Researcher: The target is a DUF7683 domain-containing protein from Emticicia, possibly just one domain of it. The site is a patch of strands and adjoining loops that mixes aromatic and acidic side chains, and the binder is a nanobody.

The target sequence: MEEVQRIIAYYNKESEDLVGEYPINLSLDILNTIFVPSPEDDIHLYFVYEIKENQATVLKKYTNIEFDFSNYSYFLECYNVSS

The starting nanobody: QVQLQESGGGLVAAGGSLRLSCAASGNIRIFRVMGWYRQAPGKERELVASIFRRGGTNYADSVKGRFTISRDNAKNTVYLAMASLKPEDTAVYYCAAGLSALIREDDVTEDDFDYWGQGTQVTVSS

Predicted starting complex, target first:
């Protein structure tokens, strides 16, 4: 059972407040085609990664998210699952 | 690899003010925590202030009401505004940043920080 929940969180560009979250259930194999580990040893993508237009182009194939970069900033985020 | 560079330290009279800056070489919005530590000669390094990705802040009791941590994500910079400075605030101040998903906002320790600046000296004269 996975110990983590991955989300795409989005934030208001002007205020930078959290607006909402989309839980995602994509395999690590798919995510590694989209994101490059940074630092390079973050091979499980546990850290925070910004989603820009090139990542969004691929993510649209797997999610129902309508990205609006004029108004929002988007991030791949990972959290421990607490029971 | 992210590099952090502090600036704004110096000599100031007691009761005075300084603003420290920490410029990052990369996007600070990826850090789950950033903070300021300080170390006086012969003392252990102590956390002074922390700021979390989603906006929470914490302060050491000795600086509450006098120091304010803030950040400007567009400039990739974190600030420590220091007011009502006392001689006991004299120390080298370090900026630090952490990436980990395991950071607890109510229990931040040095092990939560992955990147550290080289430090800036603050000296408060009586």
């Amino acid at each position: 059972m996975e110990e983590v929940q991955r989300i795409i969180a989005y934030y208001n560009k002007e205020s930078e407040d959290l607006v909402g979250e989309y839980p995602i259930n994509l395999s690590l194999d798919i995510l590694n085609t989209i994101f490059v580990p940074s630092p390079e040893d973050d091979i499980h993508l546990y850290f925070v990664y910004e989603i820009k237009e090139n990542q969004a182009t691929v993510l649209k194939k797997y999610t129902n998210i309508e990205f609006d970069f004029s108004n929002y900033s988007y991030f791949l985020e990972c959290y421990n699952v607490s029971s | 690899q992210v590099q952090l560079q502090e600036s704004g330290g110096g000599l100031v009279a007691a009761g005075g003010s300084l603003r420290l800056s920490c410029a990052a070489s990369g996007n600070i919005r990826i850090f789950r925590v950033m903070g300021w530590y300080r170390q006086a000669p012969g003392k252990e390094r102590e956390l002074v202030a922390s700021i979390f990705r989603r906006g929470g802040t914490n302060y050491a009791d000795s600086v509450k009401g006098r120091f304010t941590i803030s950040r400007d994500n567009a400039k990739n910079t974190v600030y420590l505004a220091m007011a009502s400075l006392k001689p006991e605030d004299t120390a080298v101040y370090y900026c630090a940043a952490g990436l980990s998903a395991l950071i607890r906002e109510d229990d931040v320790t040095e092990d939560d920080f992955d990147y550290w600046g080289q430090g800036t000296q603050v000296t408060v004269s009586s």

How do the two meet?

Modeller: All structures and outcomes here come from prediction, with nothing measured in a lab. Numbering is sequential along each chain, without antibody conventions. In the nanobody's CDR1, Asn27 hydrogen-bonds to target Glu50, Arg29 lies against Phe75, and Arg32 reaches the backbone of Tyr46 and Cys78. In CDR2, Arg53 and Arg54 face target Tyr11 and nearby glutamates. Framework Asn73 meets target Glu16, and CDR3 Leu99 rests on target Pro39 and Phe47. Each candidate mutates the incumbent, the best nanobody so far, and is compared with it.

Researcher: What does Ile30→Leu + Arg54→Tyr + Tyr115→Ser do?

Modeller: Predicted affinity falls sharply, and no reliable pose emerges. Ile30 in CDR1 and Tyr115 in CDR3 only graze the target. Arg54, however, forms salt bridges with target Glu21 and Glu77, hydrogen-bonds to Tyr11 and Tyr79, and leans on Leu18. Tyrosine cannot supply its charge, a plausible cause, though the mutations aren't separated.

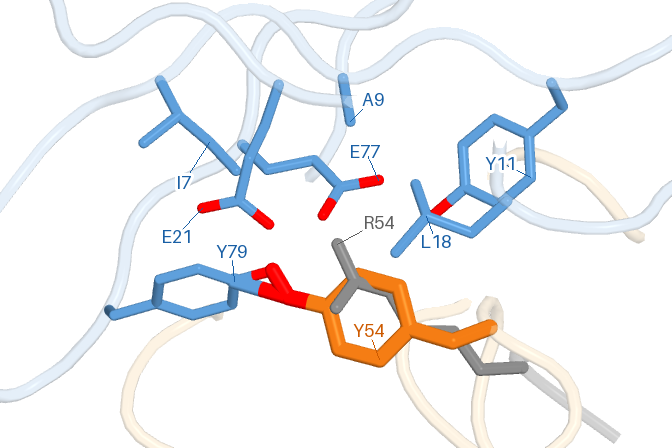
Arg54→Tyr near target Tyr11, Glu21, Glu77 and Tyr79, with the old side chain gray, the new one orange and target residues blue. In every panel, a dashed line is a polar contact in that particular model; the text follows the consensus of the predictions, so the two can differ.

Researcher: And Ile30→Leu + Arg54→Pro + Ser100→Arg?

Modeller: It falls in predicted affinity, with no dependable placement. Proline at 54 has neither the charge nor the hydrogen-bond donors of arginine, and it constrains the backbone. The new arginine replaces a CDR3 serine that just brushes target Phe47, and evidently doesn't make up for the other changes.

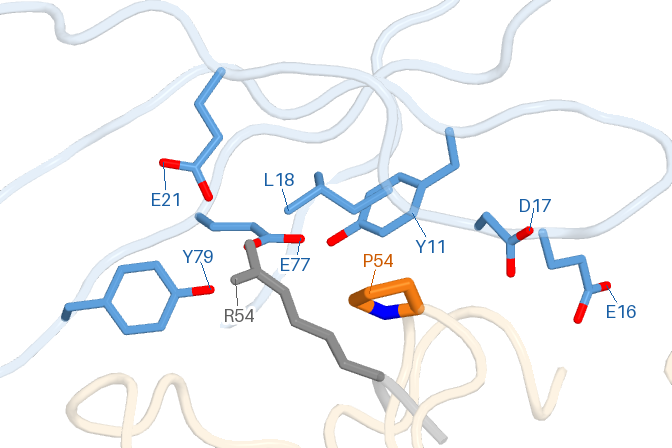
Arg54→Pro beside target Tyr11, Leu18, Glu21, Glu77 and Tyr79.

Researcher: What about Arg29→Ser alone?

Modeller: That brings a large fall in predicted affinity. Arg29 hydrogen-bonds to target Ser73 and lays its long side chain against Phe75. Serine is probably too short to do either, although the pose is too uncertain to confirm that.

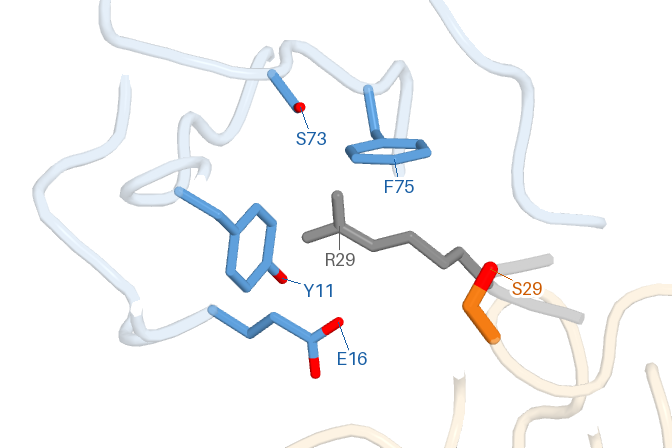
Arg29→Ser with target Tyr11, Glu16, Ser73 and Phe75.

Researcher: How does Arg53→Glu + Ser100→Val + Tyr115→Phe fare?

Modeller: Predicted affinity falls steeply, leaving no credible complex. Arg53 sits against target Tyr11, Val48 and Phe75, with a hydrogen bond to Tyr11 and a salt bridge to Glu77. Glutamate would turn that attraction into repulsion, which makes it a likelier culprit than the peripheral CDR3 mutations.

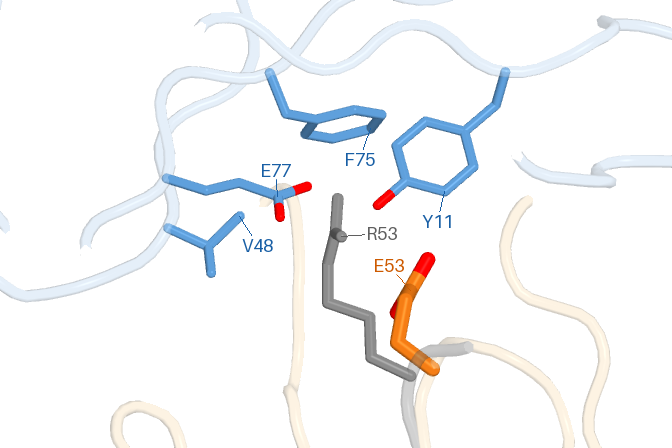
Arg53→Glu, laid onto the earlier design's pose, among target Tyr11, Val48, Phe75 and Glu77.

Researcher: What happens with Leu99→Trp?

Modeller: The fall in predicted affinity is large, and the nanobody has no settled position. Leucine fits against target Pro39 and Phe47. Tryptophan is also hydrophobic, but its broad, rigid rings may not fit the same space.

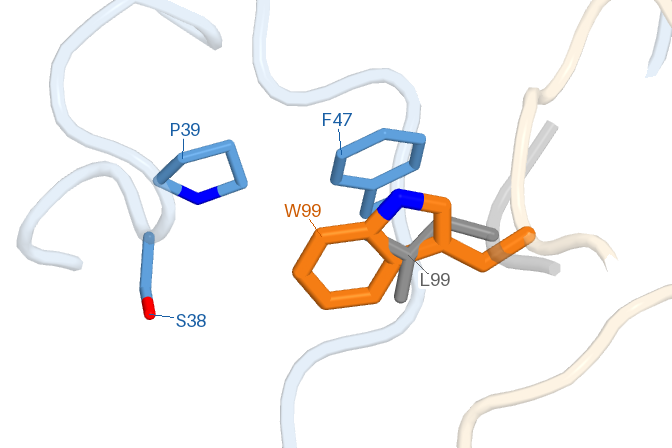
Leu99→Trp next to target Ser38, Pro39 and Phe47.

Researcher: And Arg29→Lys + Arg53→Ser + Leu99→Val?

Modeller: Predicted affinity falls a long way, without a trustworthy pose. Lysine keeps the charge at 29 but lacks arginine's flat end, serine is unlikely to reach target Glu77, and valine offers less reach toward Pro39 and Phe47. Any of these could contribute.

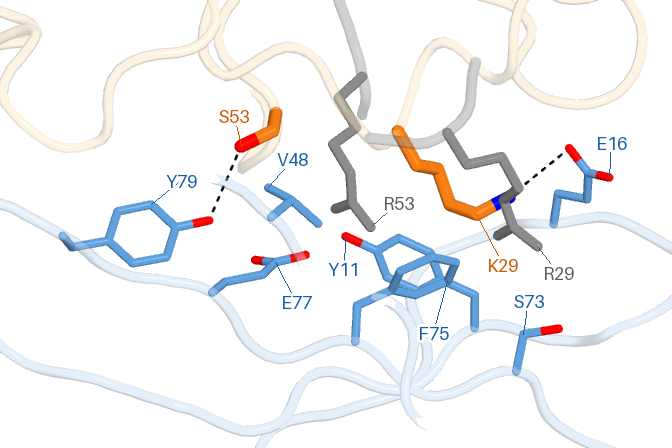
Arg29→Lys and Arg53→Ser near target Tyr11, Ser73, Phe75 and Glu77.

Researcher: What comes of Asn27→His + Arg54→Pro + Leu99→Phe?

Modeller: A heavy fall in predicted affinity, and no convincing arrangement. The mutations disturb separate parts of the interface: Asn27's hydrogen bond to target Glu50, Arg54's salt bridges, and Leu99's fit beside Phe47. Their individual effects can't be read from this candidate.

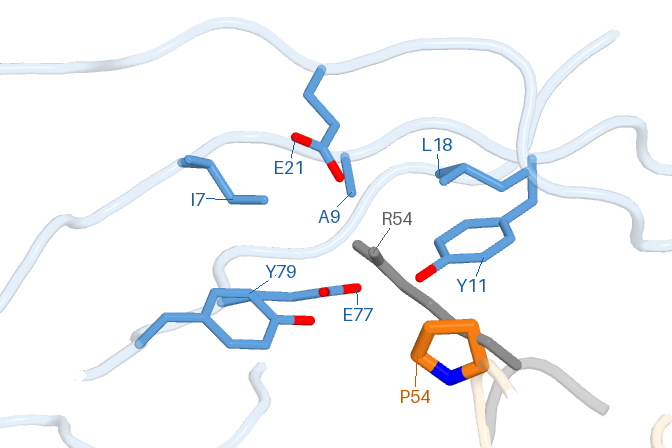
Arg54→Pro, superimposed on the earlier design's pose, with target Tyr11, Glu21, Glu77 and Tyr79.

Researcher: How about Arg53→Asp + Ser100→Lys + Leu102→Tyr?

Modeller: Predicted affinity falls far below the incumbent's, and the placement is unreliable. Aspartate, like glutamate earlier, would put a negative charge near target Glu77. That could mask whatever the CDR3 mutations do, so we learn little about tyrosine at 102.

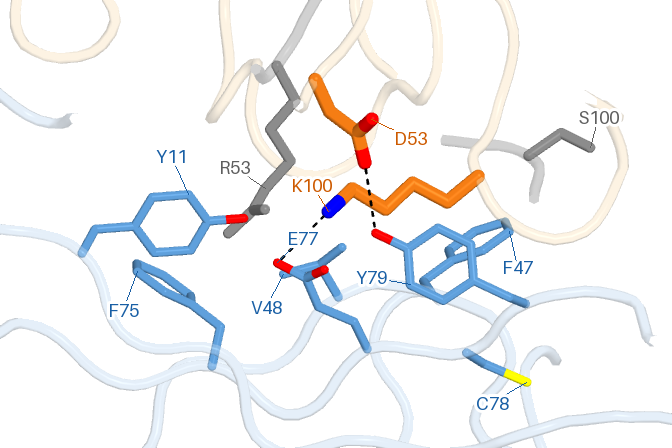
Arg53→Asp and Ser100→Lys with target Tyr11, Phe47, Val48 and Glu77.

Researcher: What does Leu102→Phe do by itself?

Modeller: Predicted affinity rises strongly. Leucine at this CDR3 position hardly reaches target Asn80, whereas phenylalanine lies against Glu2, Val4, Tyr46 and Asn80. The neighbouring binder residue Ala101 also settles onto target Tyr46. The ring seems to cover a surface that leucine leaves unused, giving the loop another anchor. This becomes the incumbent, with Phe102 carried forward.

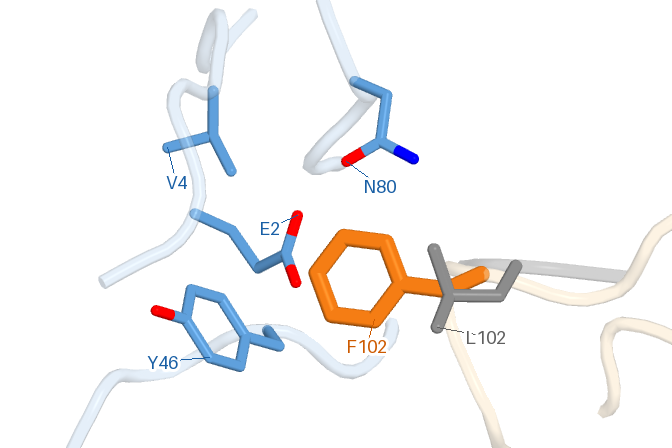
Leu102→Phe among target Glu2, Val4, Tyr46 and Asn80.

Researcher: On that background, what of Arg29→Gly + Arg32→His + Leu99→Ile?

Modeller: Predicted affinity falls sharply, and no pose is dependable. Glycine leaves no side chain to meet target Phe75. Arg32 crosses target Val48 and hydrogen-bonds to the backbone of Tyr46 and Cys78, a span histidine probably cannot match. Isoleucine also changes the shape presented to Pro39 and Phe47, so the blame may be shared.

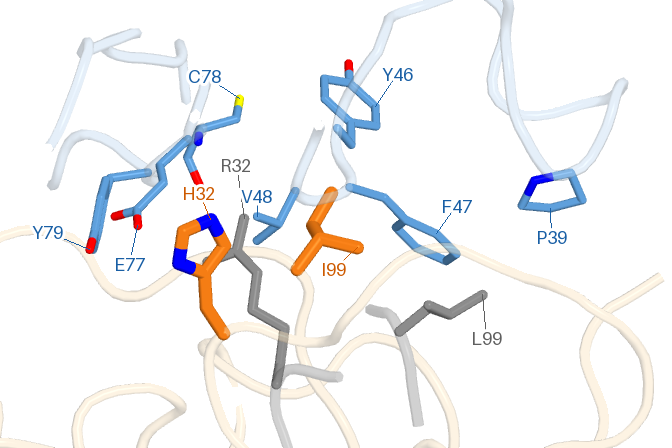
Arg32→His and Leu99→Ile near target Pro39, Tyr46, Phe47, Val48 and Cys78.

Researcher: And Leu99→Arg?

Modeller: Here predicted affinity falls. Arginine keeps the contact with target Phe47 and adds hydrogen bonds to the backbone of Ser38 and Val48, but gives up leucine's packing against Pro39. In this setting, the new bonds may not repay that loss and the cost of taking a charged group out of water.

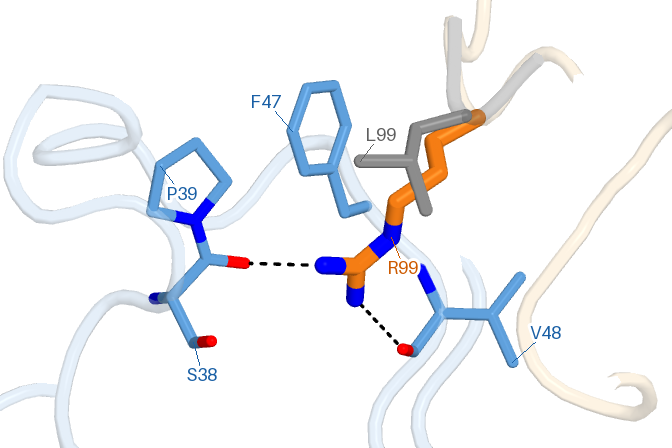
Leu99→Arg beside target Ser38, Pro39, Phe47 and Val48.

Researcher: What about Arg53→Lys + Leu99→Arg + Ser100→Tyr?

Modeller: There is a large fall in predicted affinity. Lys53 lies against target Tyr11, Val48, Phe75 and Glu77, but lacks arginine's hydrogen bond and salt bridge. Arg99 bonds to the Ser38 backbone, while Tyr100 finds no lasting partner. Elsewhere, Arg32 loses its bond to target Tyr46 and Arg54 its bond to Tyr11. Both gain packing on Tyr79, and Arg29 pairs with target Glu16, apparently without compensating. Keeping a positive charge at 53 is not enough in this combination.

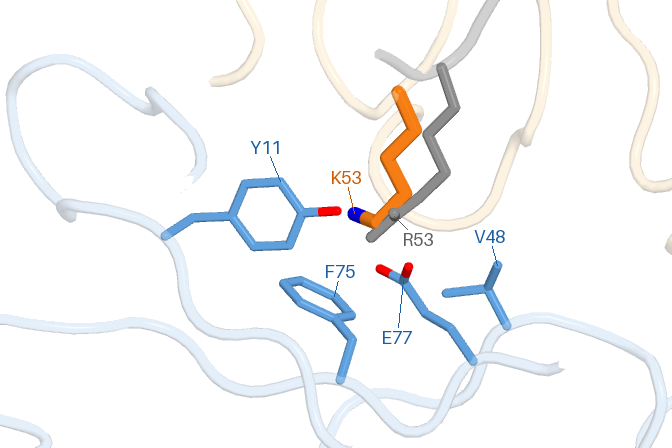
Arg53→Lys among target Tyr11, Val48, Phe75 and Glu77.

Researcher: How does Arg29→His fare?

Modeller: Predicted affinity falls steeply. In the incumbent, Arg29 rests on target Phe75, and histidine touches both Phe75 and Tyr11. The contacts don't explain the result, though losing a positive charge near an acidic surface might play a part.

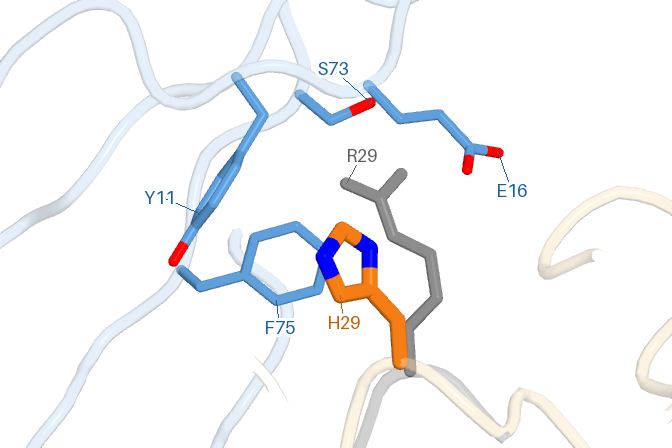
Arg29→His with target Tyr11, Glu16, Ser73 and Phe75.

Researcher: And Leu99→Ile + Ser100→Trp + Phe102→Trp?

Modeller: The candidate falls far in predicted affinity and has no reliable pose. Two tryptophans add considerable bulk to CDR3, one replacing the ring that fits against target Val4 and Tyr46, while isoleucine alters the contact with Pro39 and Phe47. Crowding is plausible, but can't be pinned on one position.

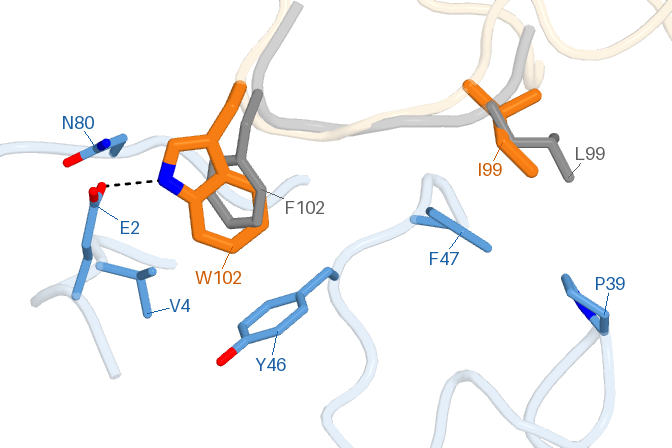
Phe102→Trp and Leu99→Ile near target Val4, Pro39, Tyr46, Phe47 and Asn80.

Researcher: What does Arg29→His + Arg53→His + Leu99→Arg give?

Modeller: Predicted affinity rises. His53 replaces arginine's salt bridge with a hydrogen bond to target Glu77, keeps the bond to Tyr11, and nestles against Tyr11, Val48, Phe75 and Glu77. His29 also lies on Tyr11 and Phe75, and Arg99 bonds to the backbone of Ser38 and Val48 while touching Phe47.

Around them, Arg54 loses its bond to target Tyr11 but gains packing on Tyr79, and Phe102 leaves Glu2. Framework Asn73 adds a backbone hydrogen bond with target Glu16, although binder Asp72 comes close to that same negative charge.

His29 and Arg99 each lower predicted affinity alone, so context matters. Perhaps the two histidines fit the aromatic patch better as a pair, but His53 is never tested alone. All three mutations pass into the new incumbent.

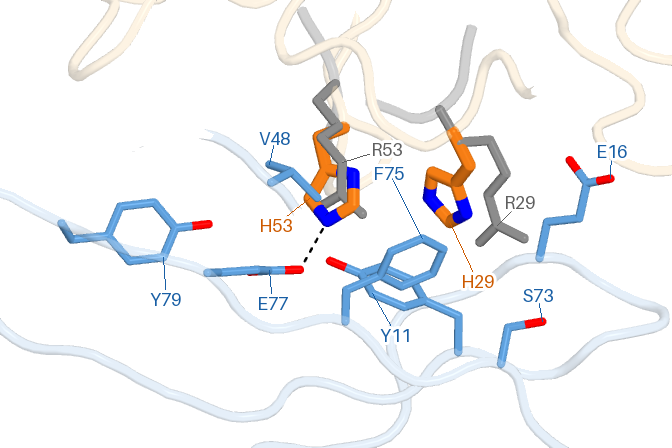
Arg53→His and Arg29→His near target Tyr11, Val48, Phe75 and Glu77.

Researcher: What about Ser100→Thr + Glu105→Pro + Asp114→Asn?

Modeller: We get a rise in predicted affinity, and the contacts don't account for it. Thr100 skims target Phe47 just as serine does, positions 105 and 114 have no persistent target contact before or after, and Arg54 loses its packing on Tyr79. Removing two negative charges from CDR3 may suit an acidic target, or proline may steady the loop. The set is kept as the incumbent, with no single mutation credited.

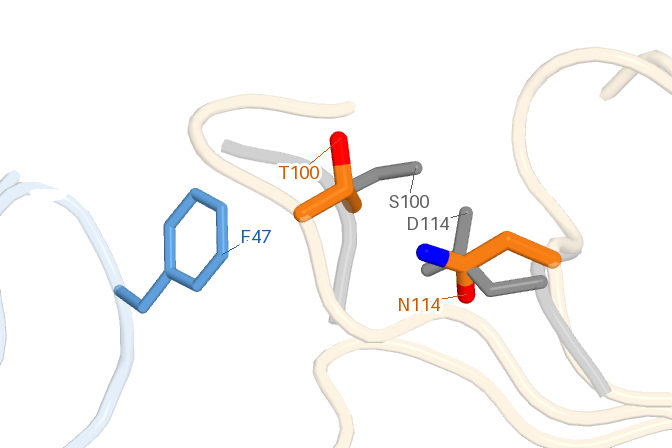
Ser100→Thr and Asp114→Asn, shown with target Phe47.

Researcher: And Arg32→Tyr + Arg99→Ser + Phe102→Tyr?

Modeller: Predicted affinity falls heavily, with no credible placement. Arg32 and Arg99 both hydrogen-bond to the target's backbone, and neither replacement is likely to reproduce that geometry. Phe102 now lies against target Tyr46, Cys78, Tyr79 and Asn80, where an added hydroxyl might be awkward, though its effect isn't isolated.

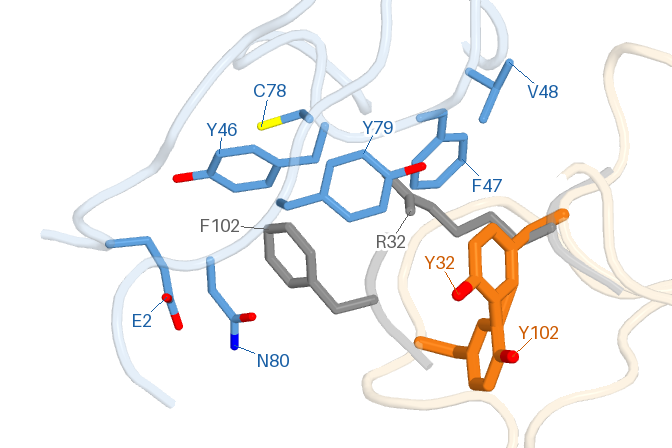
Phe102→Tyr and Arg32→Tyr, laid onto the earlier design's pose, with target Tyr46, Val48, Cys78, Tyr79 and Asn80.

Researcher: How does Ile30→Asp + Arg54→Ala + Arg99→Ile fare?

Modeller: Predicted affinity falls a long way, and the pose is uncertain. Alanine cannot keep Arg54's salt bridges to target Glu21 and Glu77 or its bond to Tyr79. Isoleucine cannot make Arg99's side-chain hydrogen bonds, and Asp30 would bring a negative charge near target Glu50. Each is a plausible cost.

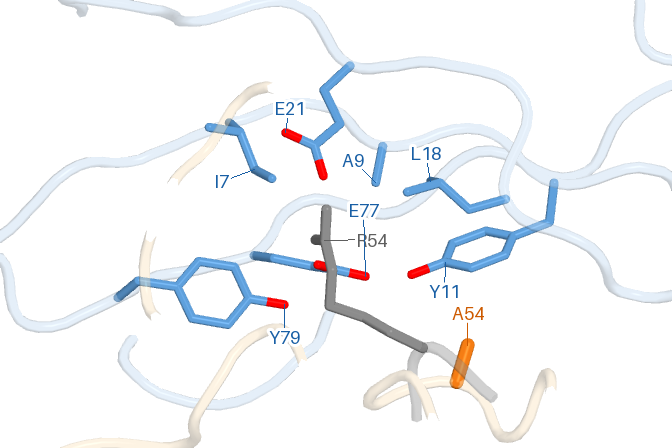
Arg54→Ala near target Tyr11, Glu21, Glu77 and Tyr79.

Researcher: Which design is best overall?

Modeller: The incumbent carrying Arg29→His + Arg53→His + Leu99→Arg + Ser100→Thr + Leu102→Phe + Glu105→Pro + Asp114→Asn. Its predicted affinity is far above the starting nanobody's, and its interface is modelled with confidence.

Its sequence: QVQLQESGGGLVAAGGSLRLSCAASGNIHIFRVMGWYRQAPGKERELVASIFHRGGTNYADSVKGRFTISRDNAKNTVYLAMASLKPEDTAVYYCAAGRTAFIRPDDVTEDDFNYWGQGTQVTVSS

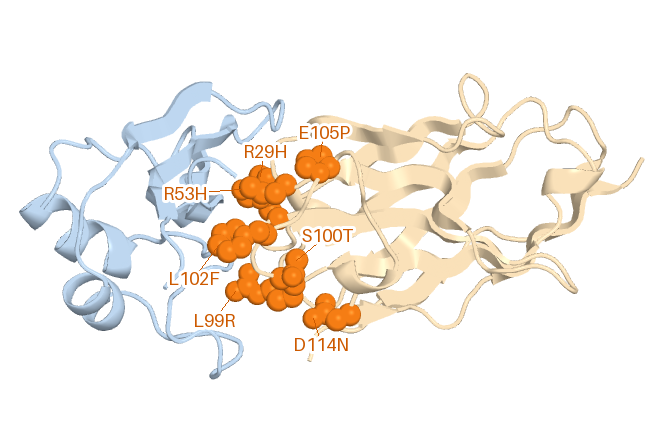
The whole final complex, with the target pale blue, the binder pale orange and side chains that differ from the start as orange spheres.

Researcher: So what does this target want from a binder?

Modeller: The predictions favor phenylalanine at 102 against the target's Tyr46 and Asn80 region, the clearest individual gain, with Ala101 beside it. They favor keeping Arg54 for target Glu21 and Glu77, and Arg32 for the exposed backbone, though both are only ever replaced alongside other residues. Asn27 and Asn73 provide hydrogen bonds to target Glu50 and Glu16.

Position 53 appears to need a side chain that both packs and hydrogen-bonds near target Tyr11 and Glu77. His53 is favored together with His29 and Arg99; without it, Arg29 and Leu99 do better. Thr100, Pro105 and Asn114 are likewise favored as a group.

The predictions argue against serine at 29 and tryptophan at 99. Less directly, they argue against acidic residues at 53, removing the charge at 54, and crowding CDR3 with tryptophans.